# An antibody Fv against a YlbF family regulator

The target is a YlbF family regulator from Eubacteriales.

Target sequence: MDNVRDCMEDLVNAIRASDEYQNFKEAEERVADVPGLVERIREYCWKNYELQTSDVEDLYERMEAFEDEYREFRKNPVVAEYLESELRICRMIQEINARITNVVELMI

Starting heavy (HC) and light (LC) chains, each numbered sequentially: VH: EVQLVESGGGLVQPGGSLRLSCAASGFFFLLLAMHWVRQAPGKGLEWVGALFRLRFEFYNSNLKSRFTISRDTSKNTVYLQMNSLRAEDTAVYYCARMGKSPGGKLEFYWGQGTLVTVSS VL: DIQMTQSPSSLSASVGDRVTITCRASESVDYSLSWYQQKPGKAPKLLIYNAKRLASGVPSRFSGSGSGTDFTLTISSLQPEDFATYYCKQSYTPHVTFGQGTKVEIK

Co-folded model of the target and the binder:
């Protein structure tokens, strides 16, 4: 148990030192400096989530319409960096969780 | 398979506080929304709020001053903190999330619910 | 918030009847509408998502139609196990809202 605990502490420290973590924290601060921007990002992310979790036959057409609607929004560098850095840190955490879960072959 | 188990309900006096828990089994995705929905005895369904992605919280406008949703990813658990409780908050509280079955069909998974009773 | 209004509030029907329930949104929700069935003492069960898609394990007698503001749930031949309350739900916005419910009673 002691070695496992020590390795967990090292993992936590590595996450905090990672580019993924640091880039997201910086992007988050930049979004916070622009009035009303976090609310616009929240709405964009929700609509994107609803679209991606739909199972509609015309998904491609709807994705194109969504991309057209938000084209200028996504060109904003503050928005773009936030969206990319948040996705990168989420994928890193998911990969870590999957690796840990797979050690004991847990079905979740 | 996703299983959701609510706990923490019970009897509480008006003005009191209570924290509900929703333990999720299965693979936890940070990109999925987790919702709280309540139903007063004999009434319809009322959305309470949701956690979405890393930082996004959404609340029913009438509840947001008193209710807070949070997450502990290490325990794969979502919480509903309810403060300044009133008699009209008496309800069964469900947690829920969207997911896809192995066949690719969209499913909305509900817990069994936990009863909160607010009475003098 | 987008208000969802169901019609009727309740109905009585016989086994074998065709039952129609409507749901109207106060503004467009595109296809982001779901139908739920709830039996007494149970959690709701998803029947229809994205207005017309059958959820896993739902009998084909259930169907959904509509888009935008006007939606319909149809049960083509009512069965005894379909006694329940039915809810529509929009998730087009993050502020999710439900209709008030329609109670279906078997004569």
């Amino acid at each position: 148990m002691d070695n496992v605990r020590d390795c967990m502490e090292d993992l936590v420290n590595a996450i905090r030192a990672s580019d993924e973590y640091q880039n997201f924290k910086e992007a988050e601060e930049r979004v916070a400096d622009v009035p009303g921007l976090v609310e616009r990002i929240r709405e964009y992310c929700w609509k994107n989530y609803e679209l991606q979790t739909s199972d509609v036959e015309d998904l491609y057409e709807r994705m194109e319409a969504f991309e057209d609607e938000y084209r200028e929004f996504r060109k904003n560098p503050v928005v773009a960096e936030y969206l990319e850095s948040e996705l990168r840190i989420c994928r890193m955490i998911q990969e870590i969780n999957a690796r840990i879960t797979n050690v004991v072959e847990l079905m979740i | 398979e996703v299983q959701l188990v609510e706990s923490g309900g019970g009897l509480v006096q008006p003005g009191g506080s209570l924290r509900l828990s929703c333990a999720a089994s299965g693979f936890f995705f940070l990109l999925l929304a987790m919702h709280w929905v309540r139903q007063a005895p004999g009434k319809g369904l009322e959305w309470v709020g949701a956690l979405f992605r890393l930082r996004f919280e959404f609340y029913n406008s009438n509840l947001k001053s008193r209710f807070t949703i949070s997450r502990d990813t290490s325990k794969n658990t979502v919480y509903l903190q309810m403060n300044s409780l009133r008699a009209e908050d008496t309800a069964v509280y469900y947690c829920a999330r969207m997911g896809k079955s192995p066949g690719g069909k969209l499913e909305f998974y509900w817990g069994q619910g936990t009863l909160v009773t607010v009475s003098s | 918030d987008i208000q969802m209004t169901q019609s009727p509030s309740s109905l009585s029907a016989s086994v074998g009847d065709r039952v129609t329930i409507t749901c109207r949104a106060s503004e467009s929700v595109d296809y982001s509408l779901s139908w739920y069935q709830q039996k007494p003492g149970k959690a709701p069960k998803l029947l229809i998502y994205n207005a017309k898609r059958l959820a896993s394990g739902v009998p084909s007698r259930f169907s959904g139609s509509g888009s935008g503001t006007d939606f319909t749930l149809t049960i083509s031949s009512l069965q005894p196990e379909d006694f329940a309350t039915y809810y529509c739900k929009q998730s087009y916005t993050p502020h999710v809202t439900f209709g008030q419910g329609t109670k279906v009673e078997i004569k």

All structures and effects described here are computed predictions, untested by experiment.

## Trial 1

If you make LC Tyr31→Phe + LC Ser91→Thr in this binder, predicted binding stays about level. Tyr31 in CDR-L1 rests against target Arg62, and Phe adds contacts with target Leu51, Ser54 and Val56. In CDR-L3, Thr keeps serine's hydrogen bonds to target Trp46 and Glu50. The extra packing brings no clear gain, and the starting design remains the template, the best design so far.

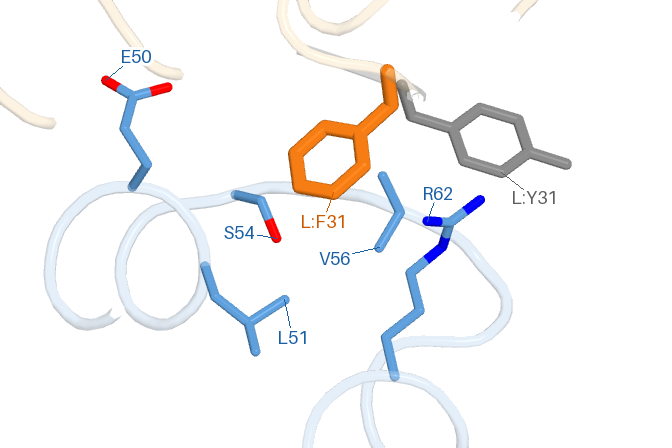
LC Tyr31→Phe near target Leu51, Ser54, Val56 and Arg62, with the old side chain gray, the new one orange and target residues blue. In every panel, a dashed line is a polar contact in that particular model; a bond that most other predictions lack is treated as absent in the text.

## Trial 2

From what the model says, HC Arg53→Ile + HC Leu54→Ile + LC Ser91→Thr likely diminishes binding. In the template's CDR-H2, Arg53 forms a salt bridge with target Glu86, while Leu54 lies against target Phe24, Glu86 and Cys90. The variant cannot be placed reliably and is dropped. Losing the charge pair is a plausible cause, though no edit is isolated.

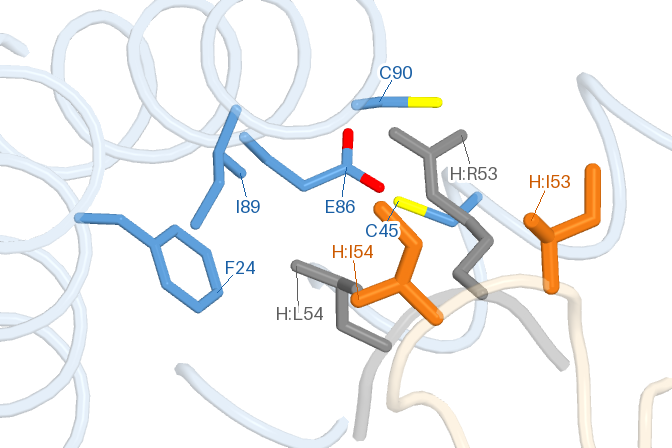
HC Arg53→Ile + HC Leu54→Ile near target Phe24, Cys45, Glu86 and Cys90.

## Trial 3

Under LC Ser32→Tyr, interaction with the target is predicted to be essentially unaffected. This CDR-L1 serine only grazes target Glu50, whereas the ring packs against it. Elsewhere, HC Phe28 gains target Ile93 and HC Phe52 loses target Trp46, so the changes may cancel. The template stands.

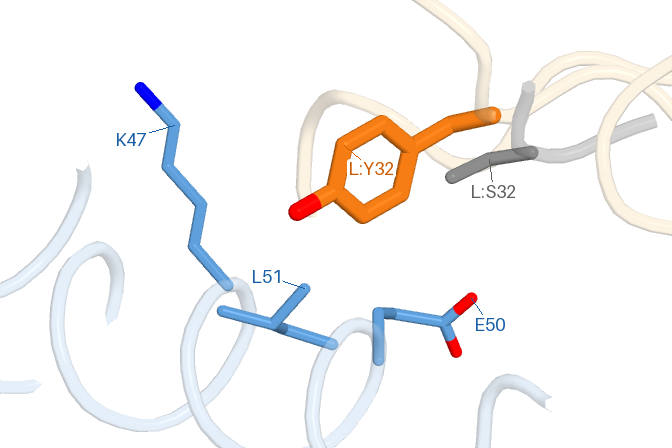
LC Ser32→Tyr beside target Lys47, Glu50 and Leu51.

## Trial 4

Engineered into the template alone, LC Ser91→Thr roughly preserves predicted binding. Its backbone still hydrogen-bonds to target Trp46, but the bond to target Glu50 is absent this time, suggesting that it is dispensable. The edit is not adopted.

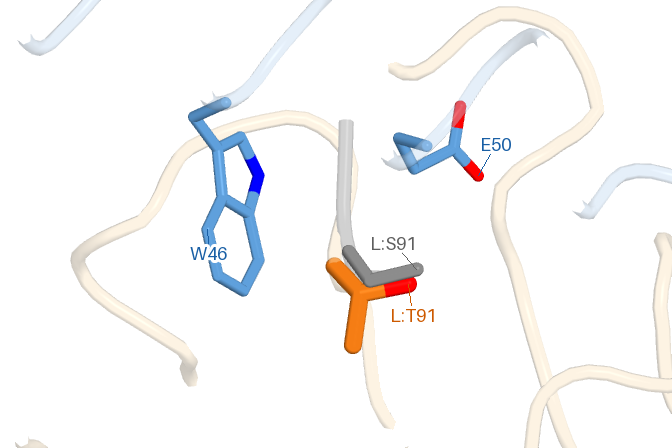
LC Ser91→Thr beside target Trp46 and Glu50.

## Trial 5

The binder is changed by HC Phe52→Leu + HC Phe58→Met, and the predicted result is impairment. In CDR-H2, Phe52 meets target Cys45, Trp46 and Tyr49, and Phe58 lies against target Arg42. No dependable pose emerges for the variant, which is discarded. Aliphatic chains may replace these flat rings poorly, although either edit could be responsible.

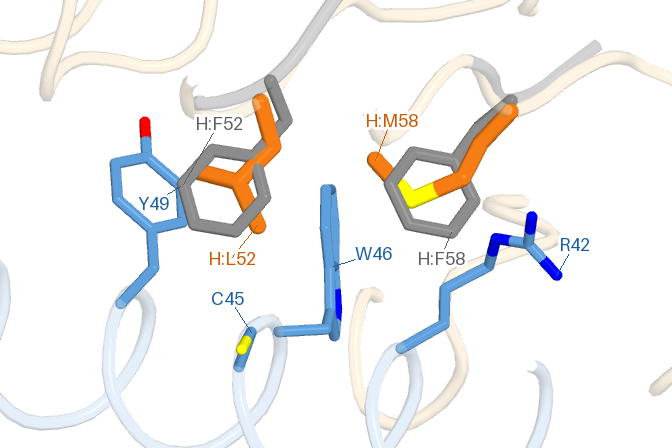
HC Phe52→Leu + HC Phe58→Met near target Arg42, Cys45, Trp46 and Tyr49.

## Trial 6

If you make LC Ser32→Lys, predicted binding goes down. Lysine might seem a natural partner for target Glu50, which serine only brushes, but the binding mode becomes uncertain. Since tyrosine is tolerated, size alone is an unlikely cause; the charge may be hard to accommodate. Serine stays.

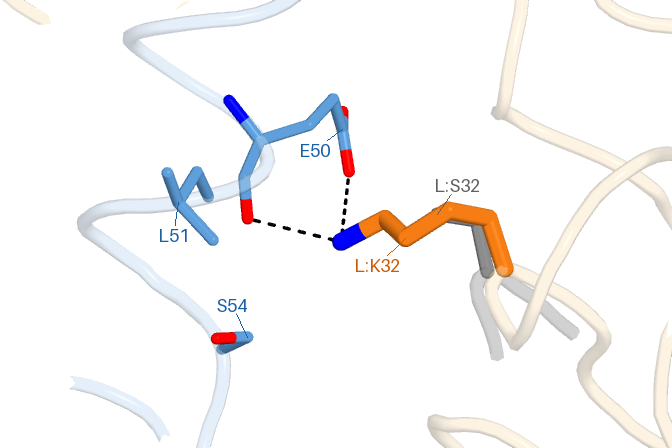
LC Ser32→Lys near target Glu50, Leu51 and Ser54.

## Trial 7

According to the model, LC Pro94→Leu likely weakens binding. Proline packs against target Trp46 and restricts the CDR-L3 backbone. With leucine the complex has no trustworthy geometry, perhaps because that rigidity or compact fit is lost. Proline is retained.

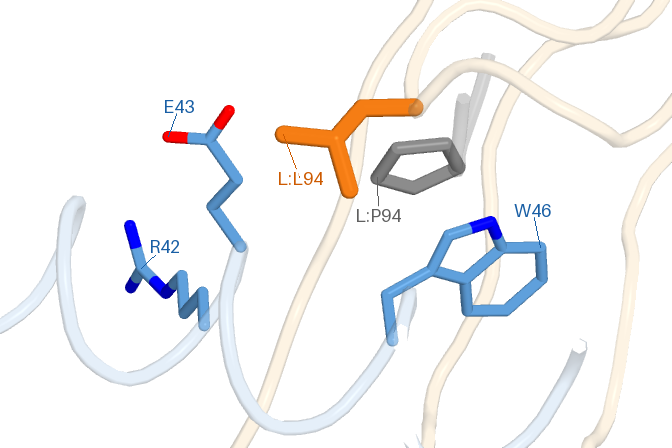
LC Pro94→Leu near target Arg42, Glu43 and Trp46.

## Trial 8

Under HC Phe58→Tyr + LC Ser91→His, the predicted interaction is about the same. Tyr keeps a ring against target Arg42. His preserves the backbone bond to target Trp46 and leans on target Glu50 instead of hydrogen-bonding to it. HC Met98 gains contacts with target Trp46 and Tyr49, but the template is unchanged.

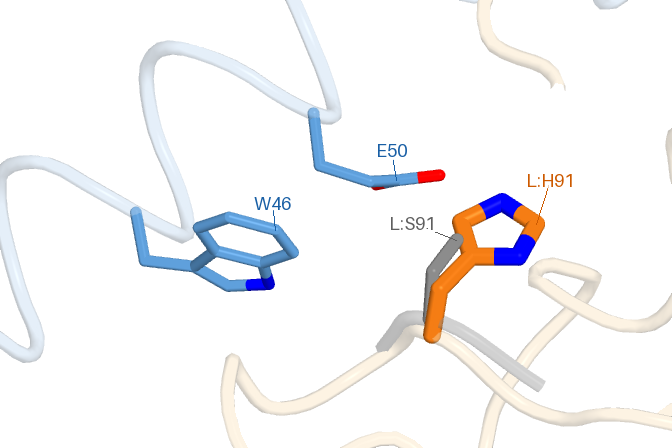
LC Ser91→His beside target Trp46 and Glu50.

## Trial 9

Engineered into the template, HC Phe58→Asp + LC Asp30→Ser + LC Tyr31→Phe loosens predicted binding. The edits remove a ring from target Arg42 and the salt bridge between LC Asp30 and target Arg62, and the variant's placement is unresolved. Phe31 is tolerated in trial 1, so suspicion falls on the other two edits. None is kept.

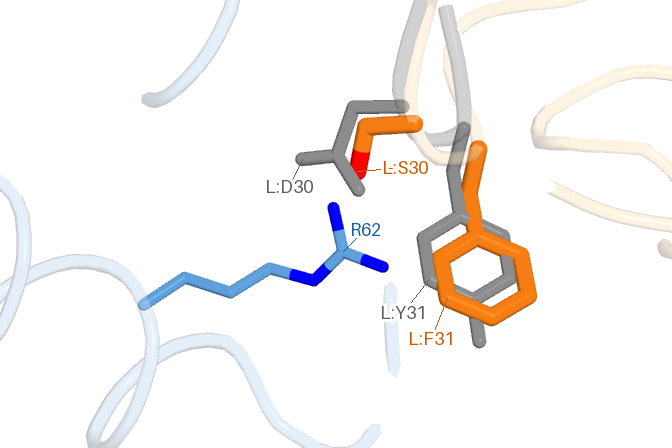
LC Asp30→Ser + LC Tyr31→Phe near target Arg62, with the variant laid onto the earlier design's pose.

## Trial 10

The binder is changed by HC Leu32→Gly + LC Tyr31→Phe + LC Ser91→Thr, and the model predicts enhancement. The LC edits repeat their contacts from trial 1, so the glycine in CDR-H1 makes the difference, at least in their company. Both Leu and Gly scarcely reach target Tyr49, leaving the gain unexplained by contacts; altered loop shape is one possibility. This variant becomes the template.

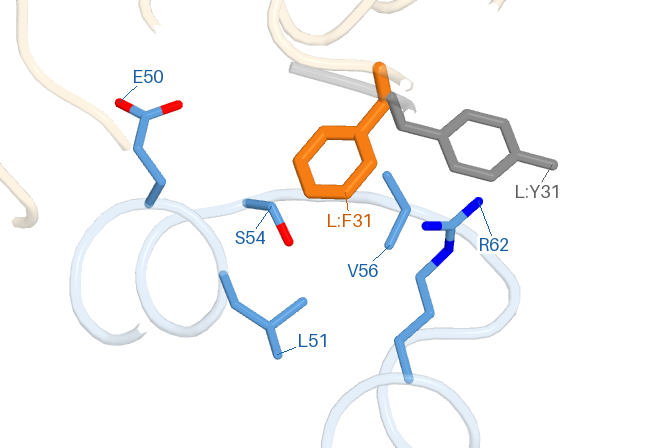
LC Tyr31→Phe near target Leu51, Ser54, Val56 and Arg62.

## Trial 11

If you make HC Leu54→Asn, predicted binding falls. Leucine packs against target Phe24, Glu86 and Cys90, while asparagine holds no lasting contact. Its neighbors shift too: HC Arg53 loses packing, and HC Arg55 leaves target Phe24 and gains bonds to target Tyr82 and Glu86. The patch appears to prefer a hydrophobic side chain, and leucine stays.

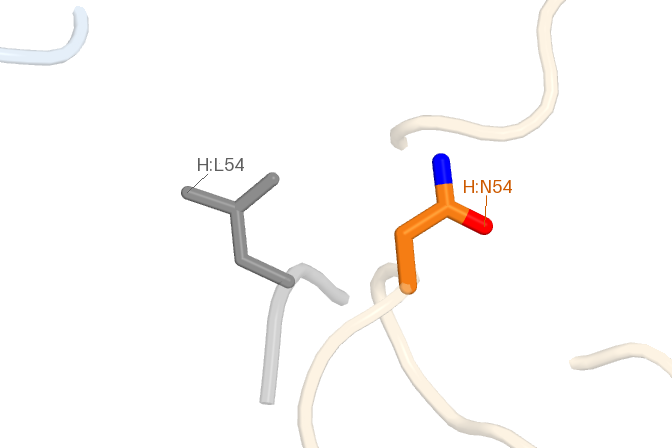
HC Leu54→Asn, with the old binder laid onto the new pose and no target residue close enough to draw.

## Trial 12

From what the model says, LC Ala55→Leu likely enhances binding. Neither residue at this CDR-L2 position touches the target consistently, and HC Arg53 and HC Leu54 each lose a contact with target Glu86. The contacts do not account for the gain, which may arise within the antibody. The edit joins the template.

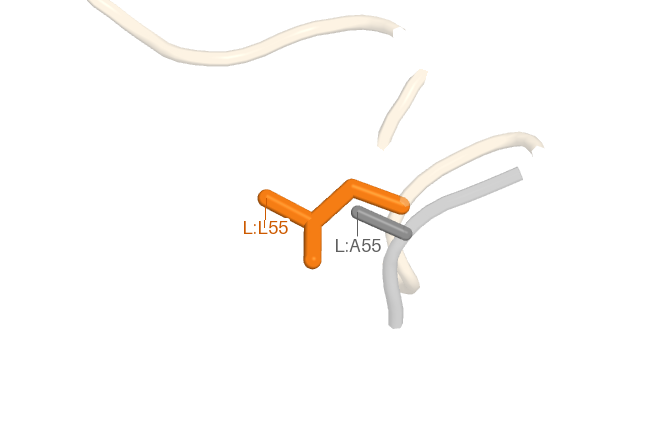
LC Ala55→Leu, with no target residue close enough to draw.

## Trial 13

Under HC Ala33→Ile + HC Leu54→Ile + LC Ser32→Tyr, predicted binding is little changed. Ile33 in CDR-H1 packs against target Trp46 and Tyr49, where alanine only skims Trp46. Ile54 keeps target Cys90 but exchanges target Phe24 and Glu86 for Ile89. Tyr32 trades the hydrogen bond that serine now makes to target Glu50 for packing. Gains and losses seem to balance, and the template stands.

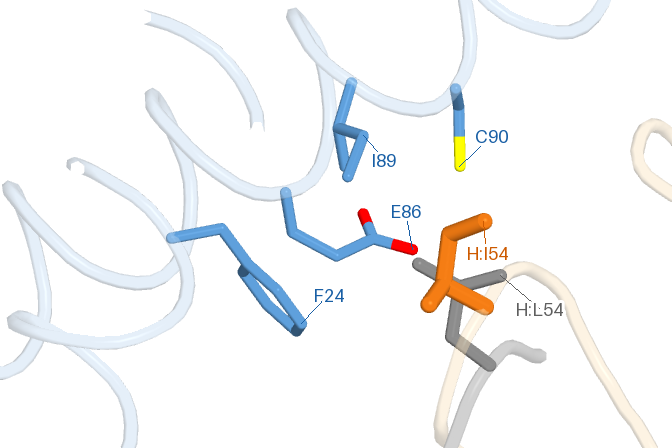
HC Leu54→Ile near target Phe24, Glu86, Ile89 and Cys90.

## Trial 14

Engineered into the template, LC Tyr49→Lys + LC Asn50→Ser tightens predicted binding. At framework position 49, Lys gives up tyrosine's hydrogen bond to target Asp55 but still lies against it. No salt bridge appears, though positive charge may suit this acidic loop. In CDR-L2, Ser50 bonds to the backbone of target Ser54, where asparagine bonds to that of Asp55. The HC contacts with target Glu86 also return. Both edits are carried forward, their shares unknown.

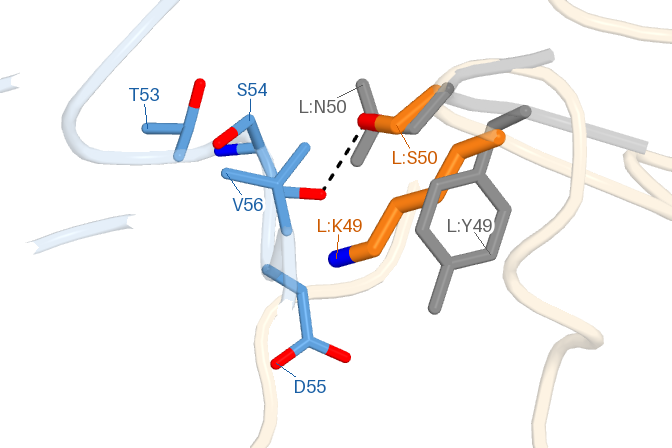
LC Tyr49→Lys + LC Asn50→Ser beside target Thr53, Ser54, Asp55 and Val56.

## Trial 15

The binder is changed by LC Thr91→Tyr, and severe impairment is predicted. Tyr keeps the backbone bond to target Trp46 but replaces the hydrogen bond to target Glu50 with packing. Histidine makes that same exchange harmlessly in trial 8, so tyrosine's greater bulk is the likelier problem. LC Phe31 also loses target Leu51, and HC Phe28 loses target Asn97. Threonine stays.

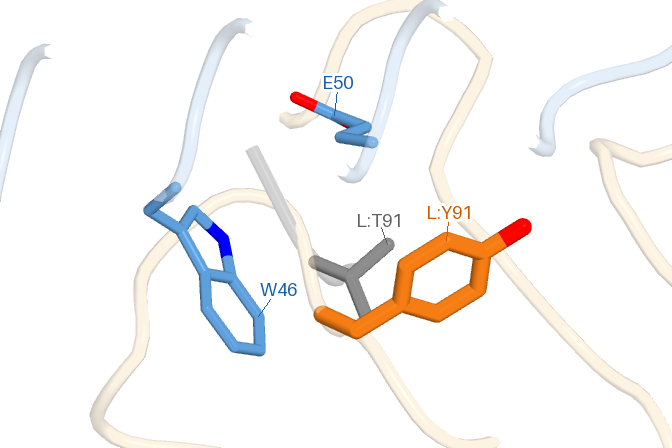
LC Thr91→Tyr beside target Trp46 and Glu50.

## Trial 16

If you make HC Leu31→Thr + HC Phe56→Lys, predicted binding drops sharply. Neither residue at position 31 holds a stable contact. Phe56 in CDR-H2 nestles among target Ile41, Arg42, Cys45 and Tyr82. Lys loses the first two and forms a salt bridge with target Glu86, while HC Arg53 loses its packing on target Cys45 and Glu86. The new charge pair probably cannot replace the ring, although this edit is not isolated. Both are rejected.

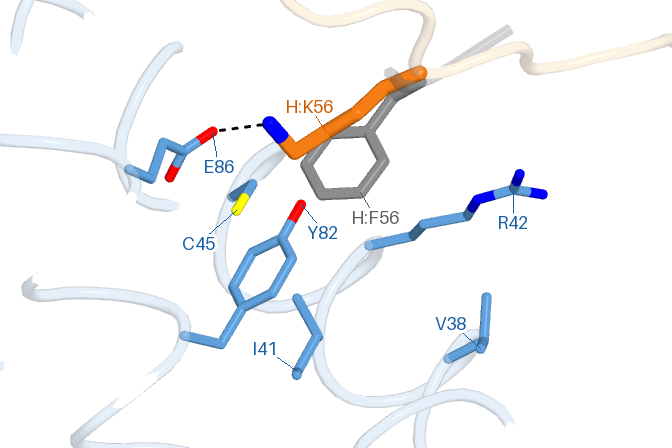
HC Phe56→Lys near target Ile41, Arg42, Cys45, Tyr82 and Glu86.

## The resulting design

The best design comes from trial 14 and carries HC Leu32→Gly + LC Tyr31→Phe + LC Tyr49→Lys + LC Asn50→Ser + LC Ala55→Leu + LC Ser91→Thr. It is predicted to bind far better than the start, with moderate confidence in the modelled interface.

Final sequences: VH: EVQLVESGGGLVQPGGSLRLSCAASGFFFLLGAMHWVRQAPGKGLEWVGALFRLRFEFYNSNLKSRFTISRDTSKNTVYLQMNSLRAEDTAVYYCARMGKSPGGKLEFYWGQGTLVTVSS VL: DIQMTQSPSSLSASVGDRVTITCRASESVDFSLSWYQQKPGKAPKLLIKSAKRLLSGVPSRFSGSGSGTDFTLTISSLQPEDFATYYCKQTYTPHVTFGQGTKVEIK

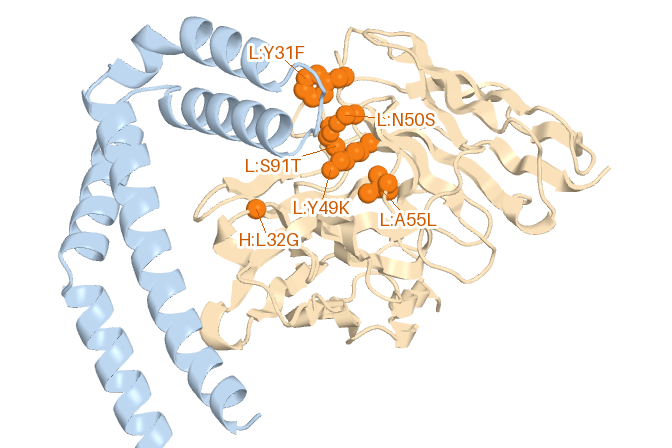
The final complex, with the target pale blue, the binder pale orange and side chains that differ from the start as orange spheres.

## What this target wants

On the target's helices, the predictions favor a CDR-H2 with rings at HC 52, 56 and 58, covering target Ile41, Arg42, Cys45, Trp46, Tyr49 and Tyr82. They favor a hydrophobic residue at HC 54 against target Cys90. The flanking HC Arg53 and Arg55 pair with target Glu86 and Glu28.

On the light chain, they favor LC Pro94 against target Trp46 and a modest side chain at LC 91 near target Glu50. LC Asp30 and Phe31 meet target Arg62, while LC Lys49, Ser50 and Arg53 line the target loop from Ser54 to Glu57. HC Gly32 and LC Leu55 are also favored, apparently for indirect reasons.

The predictions disfavor asparagine at HC 54, lysine at LC 32, tyrosine at LC 91 and leucine at LC 94, as well as combinations that remove the CDR-H2 rings or HC Arg53. Extra contacts or a new salt bridge do not by themselves mean stronger predicted binding.